Designing a minibinder against an OmpA family protein

A phenylalanine sits on a loop of the target, followed directly by an aspartate and a lysine, so that an aromatic ring and both signs of charge lie side by side. The target is an OmpA family protein from Sphingomonadales, possibly just one domain of it, and the binder is a 90-residue miniprotein.

Target sequence: MLSVVTMLGACDDRPTPRSLKDQPSLFREKADAPVSRFAPTASDEALSVGDPKSSFNEAQMPGSMFRAAEVAPERLALTGALLSELKARQVDDQSIVVDLPADVLFDFDKAELRRDSQEPLSKSAQLIASYPNAALVVNGHTDAVGKDAYNDNLSRKRARAVADWIERETGRTPTAAGFGKRRPIAPNAQPDGSDDPQGRQRNRRVEILIRPLTP

Starting binder: MSLREVRRKLEEFREELTVEPPAYIDEDPYEDGEEEIAVAKLVFKDEDDNYLRIIVELDSSGEVEVDVDGEGVNVNPEEIRERVEELLSR

The two are predicted to dock like this:
């Protein structure tokens, strides 16, 4: 039924333009997203760092301070606050991982950092400063929409943009890679094949890894 | 076919769309191994996260591939692909 939209431009004296969204939807809705090959999702409770303060109204820090021996004593309180605020996680090899939502960093389909991406990037840089000897890695990721090669290119450019920003801000040089849609952390679709927009949003991310210097 | 000609054809297609905000056309080449892939794309997205994205790739042999995706827009992606392919063949 696309012919309805294209007919709007047919007249010599142009009729009032009509938006595509003014027409009844003729697209398959978001339910056609491909089924994700995601790893088992960590429990929402284990990764839900947005929980309200529990029983006491005091700031309850999630988990323990990661790799506290690397952090200068005067930075311990700041580092703990940053780990909590950025919802940082620690993975099996002791790397600290910060997941930055791509929708916060970039406009749609673009790899240039938005002007208002400064706050999460600045906080990430402050966290990085607490681990001055660690190697840094930046990995870009997309959701499952689109071609593999396109998503590989987009994710690689996005990771590079963040890595370049970190280098300019801190003088440290992360390695950068793009993984396109190959490494989801949440389902891109429900088991019945319908869309999972929350999962897709979680997959659209840049990961900053603060690696241990010694295995 | 050349990237300049592809871009011109996408501009013709853009004139057929009545969307707010207006769609934009961009280029985003990449390398696949030793081969350079030229890319022209037409992108529409609004504040409600409705979008249409048309990606035209040219490989080093001059072959053209069109990929269309969208969300929440009132168009059939297969009809759009066919329309764009028609414009590219003229």
């Amino acid at each position: 039924m696309l012919s309805v939209v294209t007919m709007l431009g047919a007249c010599d004296d142009r009729p009032t333009p009509r938006s595509l969204k003014d027409q009844p939807s003729l697209f398959r809705e978001k339910a056609d997203a491909p089924v994700s090959r995601f790893a088992p999702t960590a429990s929402d409770e284990a990764l839900s760092v947005g929980d309200p303060k529990s029983s006491f109204n005091e700031a309850q820090m999630p988990g323990s301070m990661f790799r506290a021996a690397e952090v200068a004593p005067e930075r311990l309180a700041l580092t703990g606050a940053l780990l909590s605020e950025l919802k940082a996680r620690q993975v099996d090899d002791q790397s600290i991982v910060v997941d930055l939502p791509a929708d916060v960093l970039f406009d749609f389909d673009k790899a240039e950092l938005r002007r208002d991406s400064q706050e999460p990037l600045s906080k990430s840089a402050q966290l990085i400063a607490s681990y001055p000897n660690a190697a840094l890695v930046v990995n870009g990721h997309t959701d499952a929409v689109g071609k593999d090669a396109y998503n590989d290119n987009l994710s690689r450019k996005r990771a590079r943009a963040v890595a370049d920003w970190i280098e300019r801000e801190t003088g440290r040089t992360p390695t950068a890679a793009g993984f396109g849609k190959r490494r989801p952390i949440a389902p891109n679709a429900q088991p019945d094949g319908s869309d999972d927009p929350q999962g897709r949003q979680r997959n659209r991310r840049v990961e900053i890894l603060i690696r241990p210097l010694t295995p | 076919m050349s990237l300049r000609e592809v871009r011109r054809k996408l501009e013709e297609f853009r004139e057929e769309l009545t969307v707010e905000p207006p769609a934009y056309i961009d280029e985003d080449p990449y390398e696949d191994g030793e081969e350079e892939i030229a890319v022209a794309k037409l992108v529409f997205k609004d504040e409600d996260d409705n979008y249409l994205r048309i990606i035209v790739e040219l490989d080093s042999s001059g072959e053209v591939e069109v990929d269309v995706d969208g969300e929440g827009v009132n168009v059939n992606p297969e009809e759009i692909r066919e329309r764009v392919e028609e414009l590219l063949s003229r």

All structures and binding changes here are computed, and none is measured in the lab. Each round edits the template, meaning the best binder so far.

1. Does p.Asn50Tyr hurt predicted binding? No, it is essentially neutral. On the binder's third strand, Asn50 only grazes target Lys21, whereas the larger tyrosine rests against target Lys30. The binder shifts, and its Asp46 loses a salt bridge to target Lys21. Gains and losses may simply cancel, and the template stays as it is.

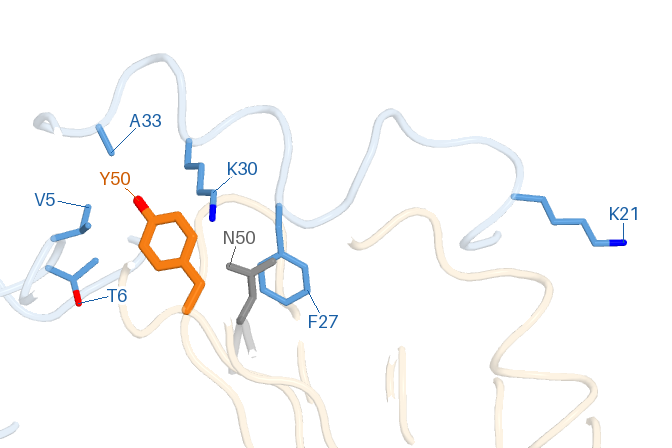
The p.Asn50Tyr edit near target Lys21, Phe27 and Lys30, with the old side chain gray, the new one orange and target residues blue. Each close-up shows one of several predicted models, with close polar atoms joined by dashes; the text counts only contacts that most of the models share.

2. Is the binder with p.Pro29Ser and p.Glu65Asp predicted to be weaker or stronger? Stronger. On the first strand, Ser29 keeps proline's backbone hydrogen bond to target Lys157. On the fourth, Asp65 keeps the salt bridge to target Lys147 with a shorter side chain. These contacts do not explain the gain, and neither edit can be credited alone. Both enter the template.

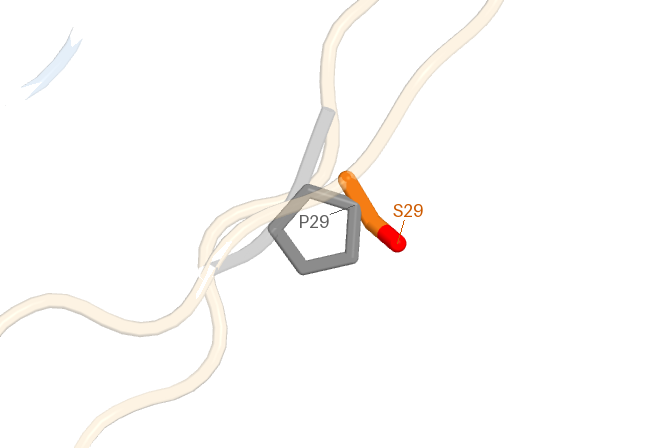
The p.Pro29Ser edit, with no target residue close enough to be drawn.

3. Would p.Glu71Arg be a step backward? Yes, predicted binding worsens. Glu71, on the fourth strand, forms a salt bridge with target Arg200 but lies near target Asp195. Arginine reverses this, pairing with Asp195 and touching target Pro197 while facing the like charge of Arg200. The binder also moves, and its Leu52 and Val73 leave target Phe27. Trading one repulsion for another may not make up for that lost packing.

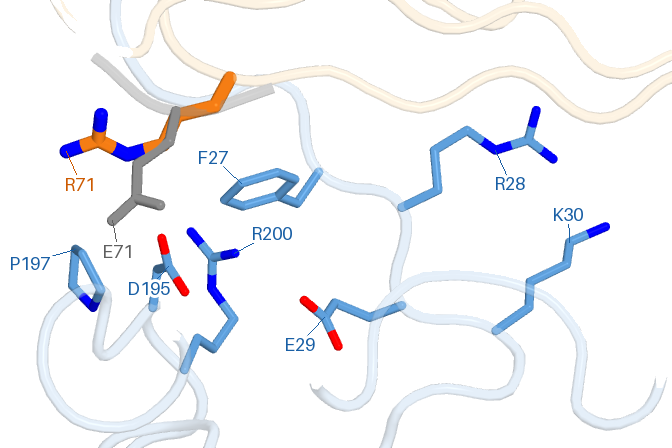
The p.Glu71Arg edit among target Asp195, Pro197 and Arg200.

4. Is p.Arg53Phe expected to harm binding? Yes, severely, and no reliable bound arrangement emerges. Arg53, on the third strand, lies against target Phe108 and forms a salt bridge with target Asp109. Phenylalanine offers a ring but no charge, which suggests that the pairing with Asp109 is hard to replace.

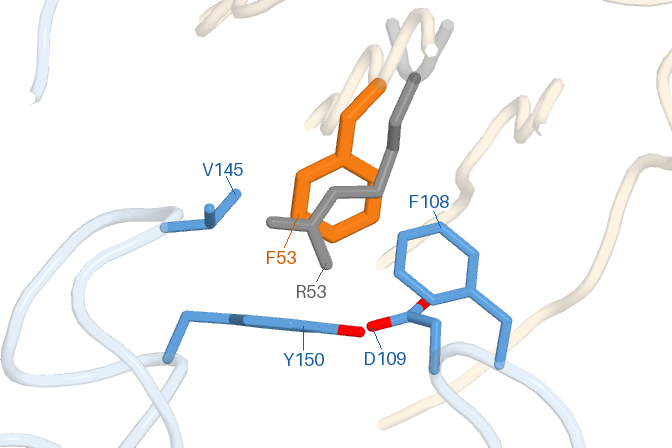
The p.Arg53Phe edit beside target Phe108, Asp109 and Tyr150.

5. Do p.Lys45Arg and p.Arg53His together give weaker or stronger predicted binding? Much weaker, with the binder's placement left uncertain. In the template, Lys45 on the second strand leans on target Phe108. Arginine preserves that position's charge, while histidine at 53 is short and mostly neutral, a poor partner for target Asp109. Round 4 makes the loss of Arg53 the likelier cause, though this pair cannot prove it.

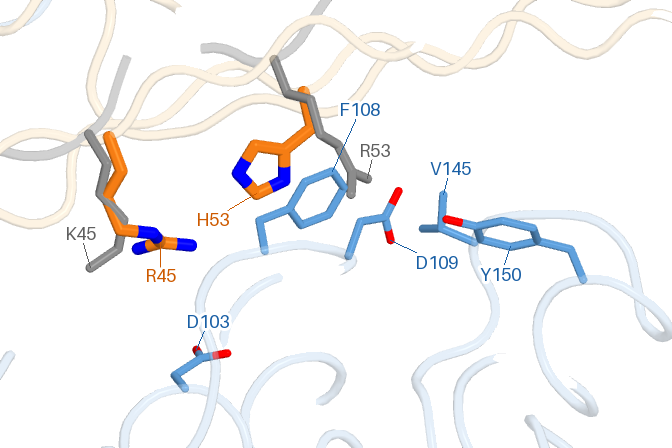
The p.Lys45Arg and p.Arg53His edits near target Phe108, Asp109 and Tyr150.

6. Would p.Lys45Asn with p.Asn50Tyr set the binder back? Yes, the prediction is for poorer binding. Asn45 still touches target Phe108, and position 50 goes from brushing target Lys30 to resting on target Phe27. As the binder moves, its Pro77 leaves Phe27 and its Val73 loses a backbone hydrogen bond to target Ser25. Tyr50 was neutral on the earlier template, so the shortened side chain at 45 is a suspect, but it is not tested alone.

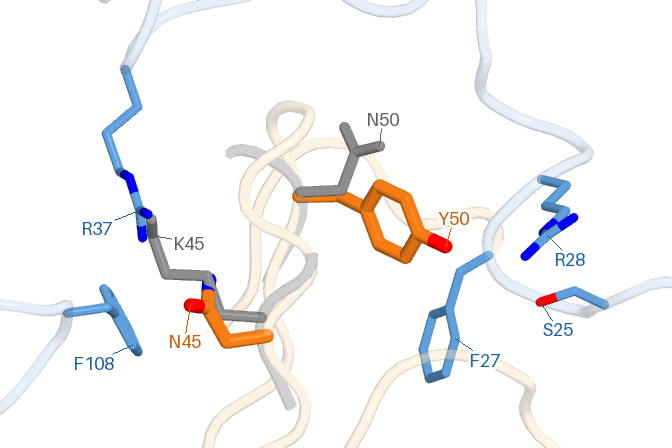
The p.Lys45Asn and p.Asn50Tyr edits near target Phe27 and Phe108, with the old binder laid onto the new pose.

7. Does combining p.Tyr24Arg, p.Ile55Met and p.Glu71Arg hurt predicted binding? No, it helps. On the first strand, Arg24 keeps tyrosine's contact with target Lys110, despite their like charges, and adds a hydrogen bond to the backbone of target Phe108. Met55, on the third strand, lies against target Tyr150 as isoleucine did. Arg71 again exchanges target Arg200 for Asp195 as its salt-bridge partner.

Since Arg71 alone did harm on this same template, the gain appears to need one or both of its companions, perhaps through the new hydrogen bond. All three edits are carried forward.

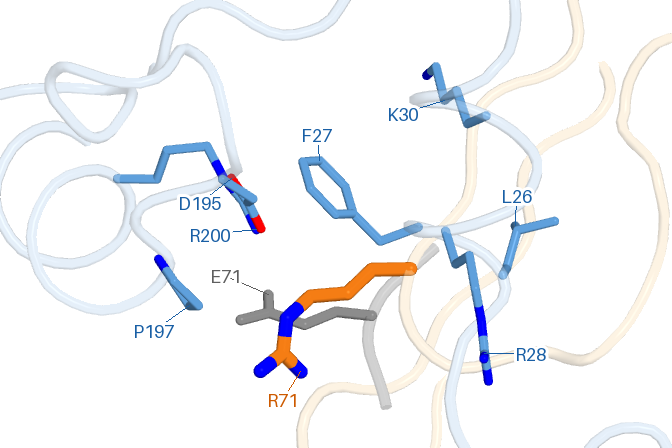
The p.Glu71Arg edit with target Asp195, Pro197 and Arg200.

8. With p.Thr18Val and p.Arg53Glu, is modelled binding weaker or stronger? Far weaker, and the complex has no dependable geometry. Thr18, in a binder loop, hydrogen bonds to the backbone of target Val4, which valine's side chain cannot do. Glu53 would put a negative charge where arginine pairs with target Asp109. That reversal fits the earlier losses at 53, although both edits may contribute.

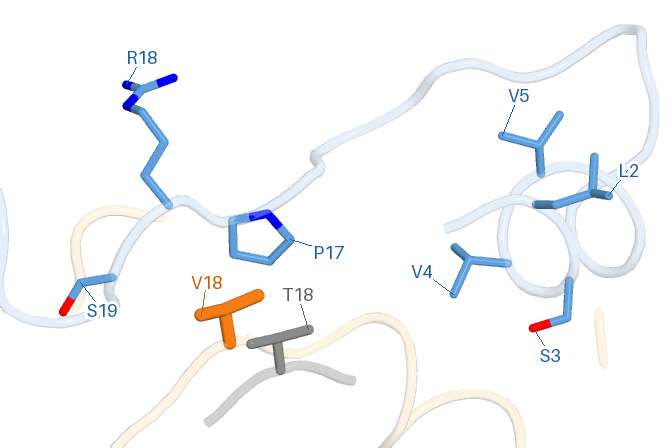
The p.Thr18Val edit near target Val4, Pro17 and Arg18.

9. Would p.Asp46Tyr with p.Glu79Phe be a step backward? Yes, a large one in the prediction. On the second strand, Asp46 only skims target Lys21, and tyrosine finds no lasting partner. On the second helix, Phe79 reaches target Pro15, where glutamate had no steady contact. Meanwhile the binder shifts, and its Arg24 loses its hold on target Phe108 and Lys110. A new peripheral contact seems poor compensation.

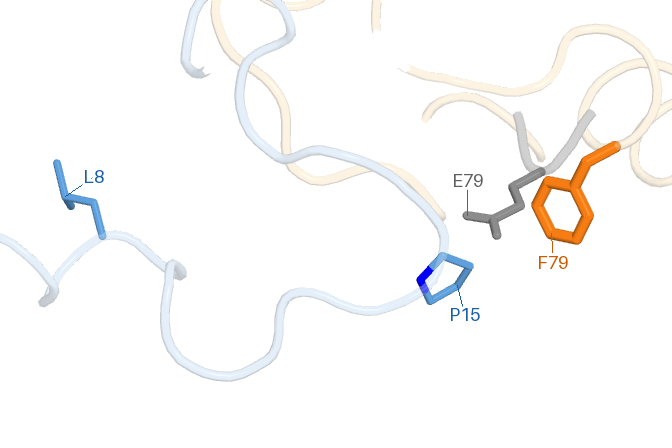
The p.Glu79Phe edit near target Leu8 and Pro15.

10. Do p.Lys41Val and p.Arg53Glu damage predicted binding? Yes, badly, leaving no trustworthy docked position. Lys41, on the second strand, forms a salt bridge with target Asp109 and hydrogen bonds to that residue's backbone and to target Tyr150. Valine can supply none of these bonds, and Glu53 would probably repel Asp109. Because every change at 53 so far has the same result, the cost of Val41 itself is unknown.

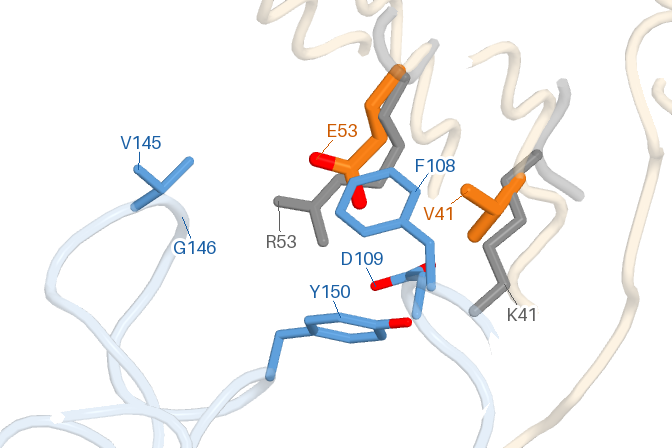
The p.Lys41Val and p.Arg53Glu edits near target Asp109 and Tyr150, with the variant laid onto the earlier design's pose.

11. Should we expect weaker or stronger binding from p.Pro21Ala? Weaker. Pro21, in a binder loop, has no consistent target contact, while alanine touches target Leu20 and Phe27. The binder repositions, and its Glu16 leaves target Met7. The contacts give no clear reason for the decline, though proline's rigidity may help shape the loop.

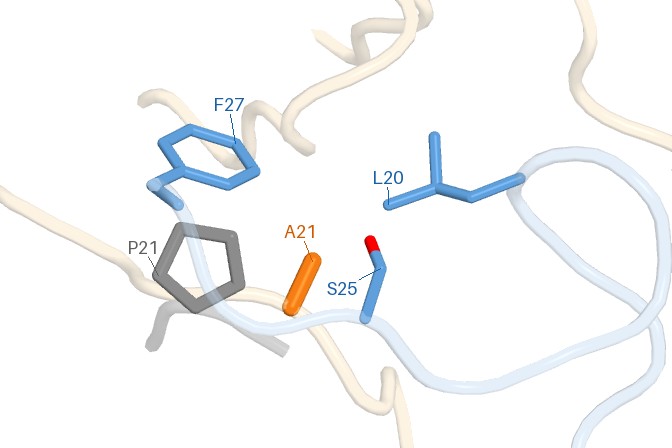
The p.Pro21Ala edit near target Leu20, Ser25 and Phe27, with the old binder laid onto the new pose.

12. Is p.Leu17Ala a move in the losing direction? Yes, computed binding falls. Leu17, in the same loop, is only just in reach of target Val5. Alanine settles against target Leu20 as the binder shifts, and binder Arg24 stops packing on target Lys110. The leucine's bulk may support the binder's own structure more than it serves the interface directly.

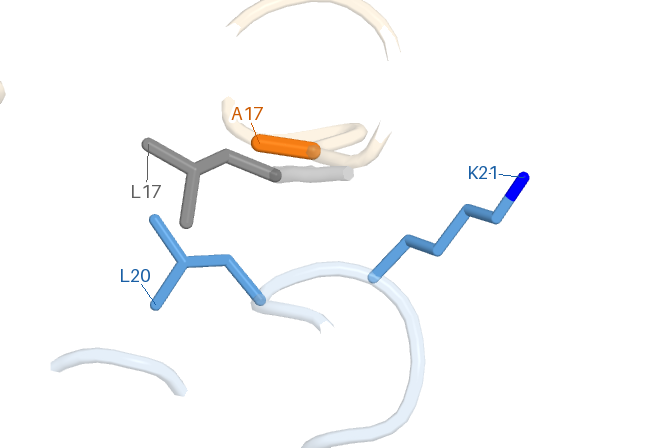
The p.Leu17Ala edit near target Leu20 and Lys21, with the old binder laid onto the new pose.

13. Does p.Glu57Asn hurt predicted binding? No, it improves it. Glu57, on the third strand, forms a salt bridge with target Lys147, which the shorter, neutral asparagine hardly reaches. The binder shifts, bringing its Lys41 and Arg53 against target Tyr150. Binder Asp65 and Asp67 still pair with Lys147, so the glutamate may be redundant, and removing it may allow a closer fit on the tyrosine. Asn57 joins the template.

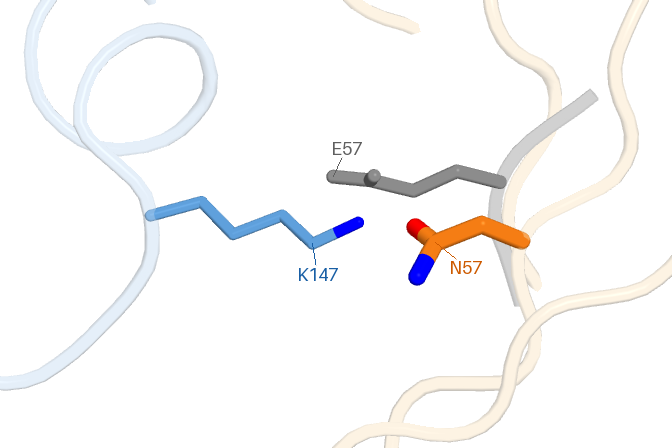
The p.Glu57Asn edit beside target Lys147.

14. Is the binder with p.Lys45Phe modelled as weaker or stronger? Weaker. Lys45 lies along target Phe108 but close to the like charge of target Arg204. Phenylalanine keeps the Phe108 contact and removes the repulsion, yet the binder shifts and its Arg53 comes off target Tyr150. A rigid ring may fit here less easily than a flexible lysine.

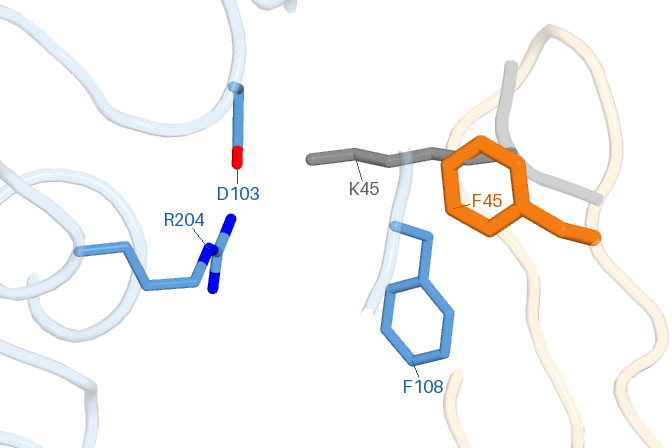
The p.Lys45Phe edit among target Asp103, Phe108 and Arg204.

15. Would p.Glu16Leu, p.Lys45Arg and p.Leu52Ile together be a step backward? Yes, predicted binding declines. On the first helix, Leu16 brushes target Ser19 and Lys21, where glutamate had no regular partner. Arg45 stays on target Phe108. On the third strand, Leu52 only grazes Phe108, while isoleucine rests on target Phe27. The binder moves, but these contacts neither explain the decline nor single out an edit.

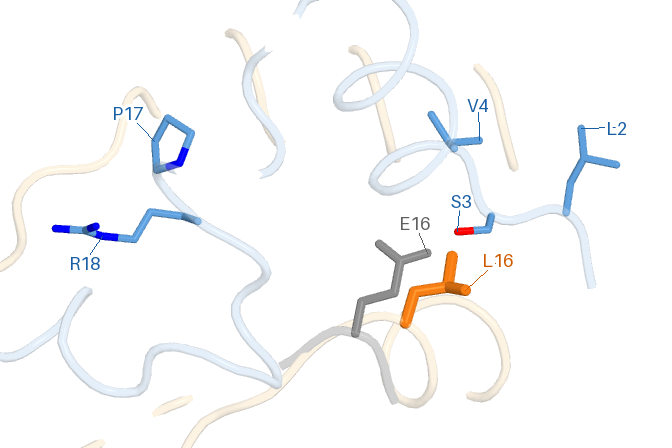
The p.Glu16Leu edit near target Val4, Pro17 and Arg18.

16. Are p.Glu20Ile and p.Tyr30Ile expected to cost binding? Yes, heavily. Ile20 gives a binder loop a new contact with target Leu20. On the first strand, Tyr30 spreads across target Ala149, Tyr150 and Asn153, whereas isoleucine reaches only Asn153. Binder Asp32 also leaves Ala149. Losing the ring's broad cover of this target helix is a plausible cause, though the edits are not separated.

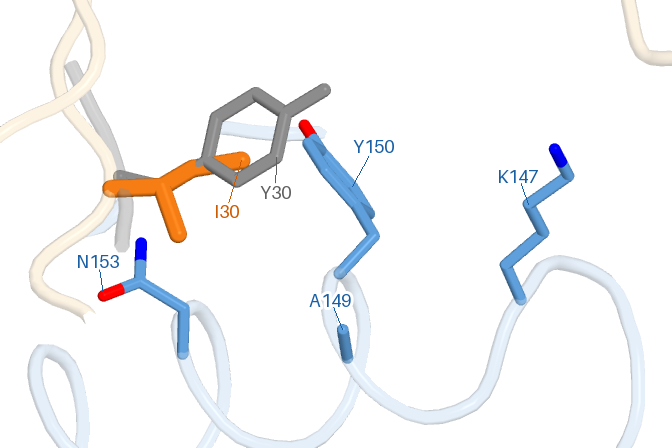
The p.Tyr30Ile edit beside target Ala149, Tyr150 and Asn153.

17. Do p.Asp28Gly and p.Lys45Glu make predicted binding weaker or stronger? Weaker. Glycine removes the first-strand salt bridge from Asp28 to target Lys157 and may loosen the strand. Glu45 still touches target Phe108 and ends the like-charge encounter with target Arg204, but forms no salt bridge with it. Either edit could be responsible.

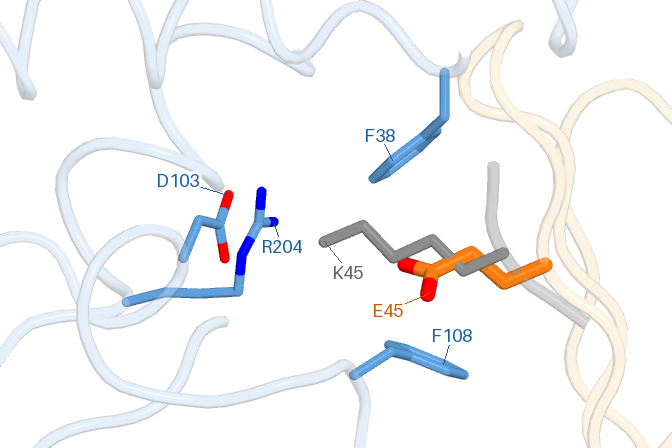
The p.Lys45Glu edit near target Asp103, Phe108 and Arg204.

The best design overall is the template from round 13, carrying p.Tyr24Arg, p.Pro29Ser, p.Ile55Met, p.Glu57Asn, p.Glu65Asp and p.Glu71Arg. Its interface is modelled with confidence, and its predicted binding is far better than the starting binder's.

Final binder: MSLREVRRKLEEFREELTVEPPARIDEDSYEDGEEEIAVAKLVFKDEDDNYLRIMVNLDSSGEVDVDVDGRGVNVNPEEIRERVEELLSR

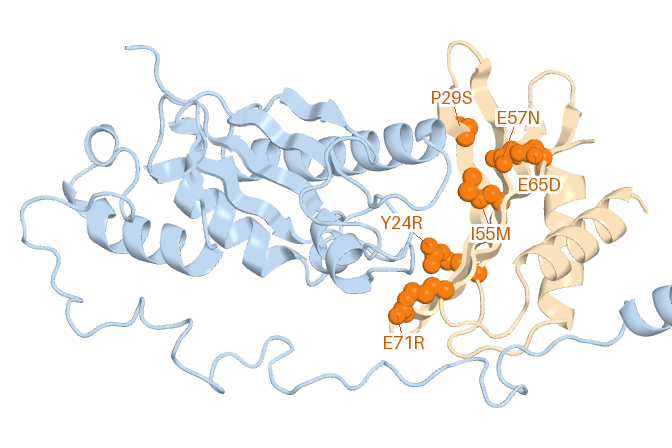
The whole final complex, with the target pale blue, the binder pale orange and side chains that differ from the start as orange spheres.

The predictions favor a binder that covers target Phe108, Asp109 and Tyr150 with the face of its sheet. Long, positive side chains at binder positions 41 and 53 pair with Asp109 and lie against Tyr150. Tyr30 supplies a broad ring over that target helix, with Met55 also touching Tyr150. Binder Val43, Lys45 and Tyr51 surround Phe108, and Arg24 bonds to its backbone.

Around this center, the predictions favor binder aspartates at 28 for target Lys157 and at 65 and 67 for target Lys147, with neutral asparagine at 57. Binder Arg71 pairs with target Asp195, but is favored only in company with the other edits of round 7.

Above all, the predictions argue against replacing binder Arg53. They also discourage trimming Pro21 or Leu17 to alanine and, with less certainty because most such edits came in groups, changing Lys45 or Tyr30. New hydrophobic contacts with the target's N-terminal stretch bring no reliable predicted gain, and an extra salt bridge can be worth less than the fit it appears to prevent.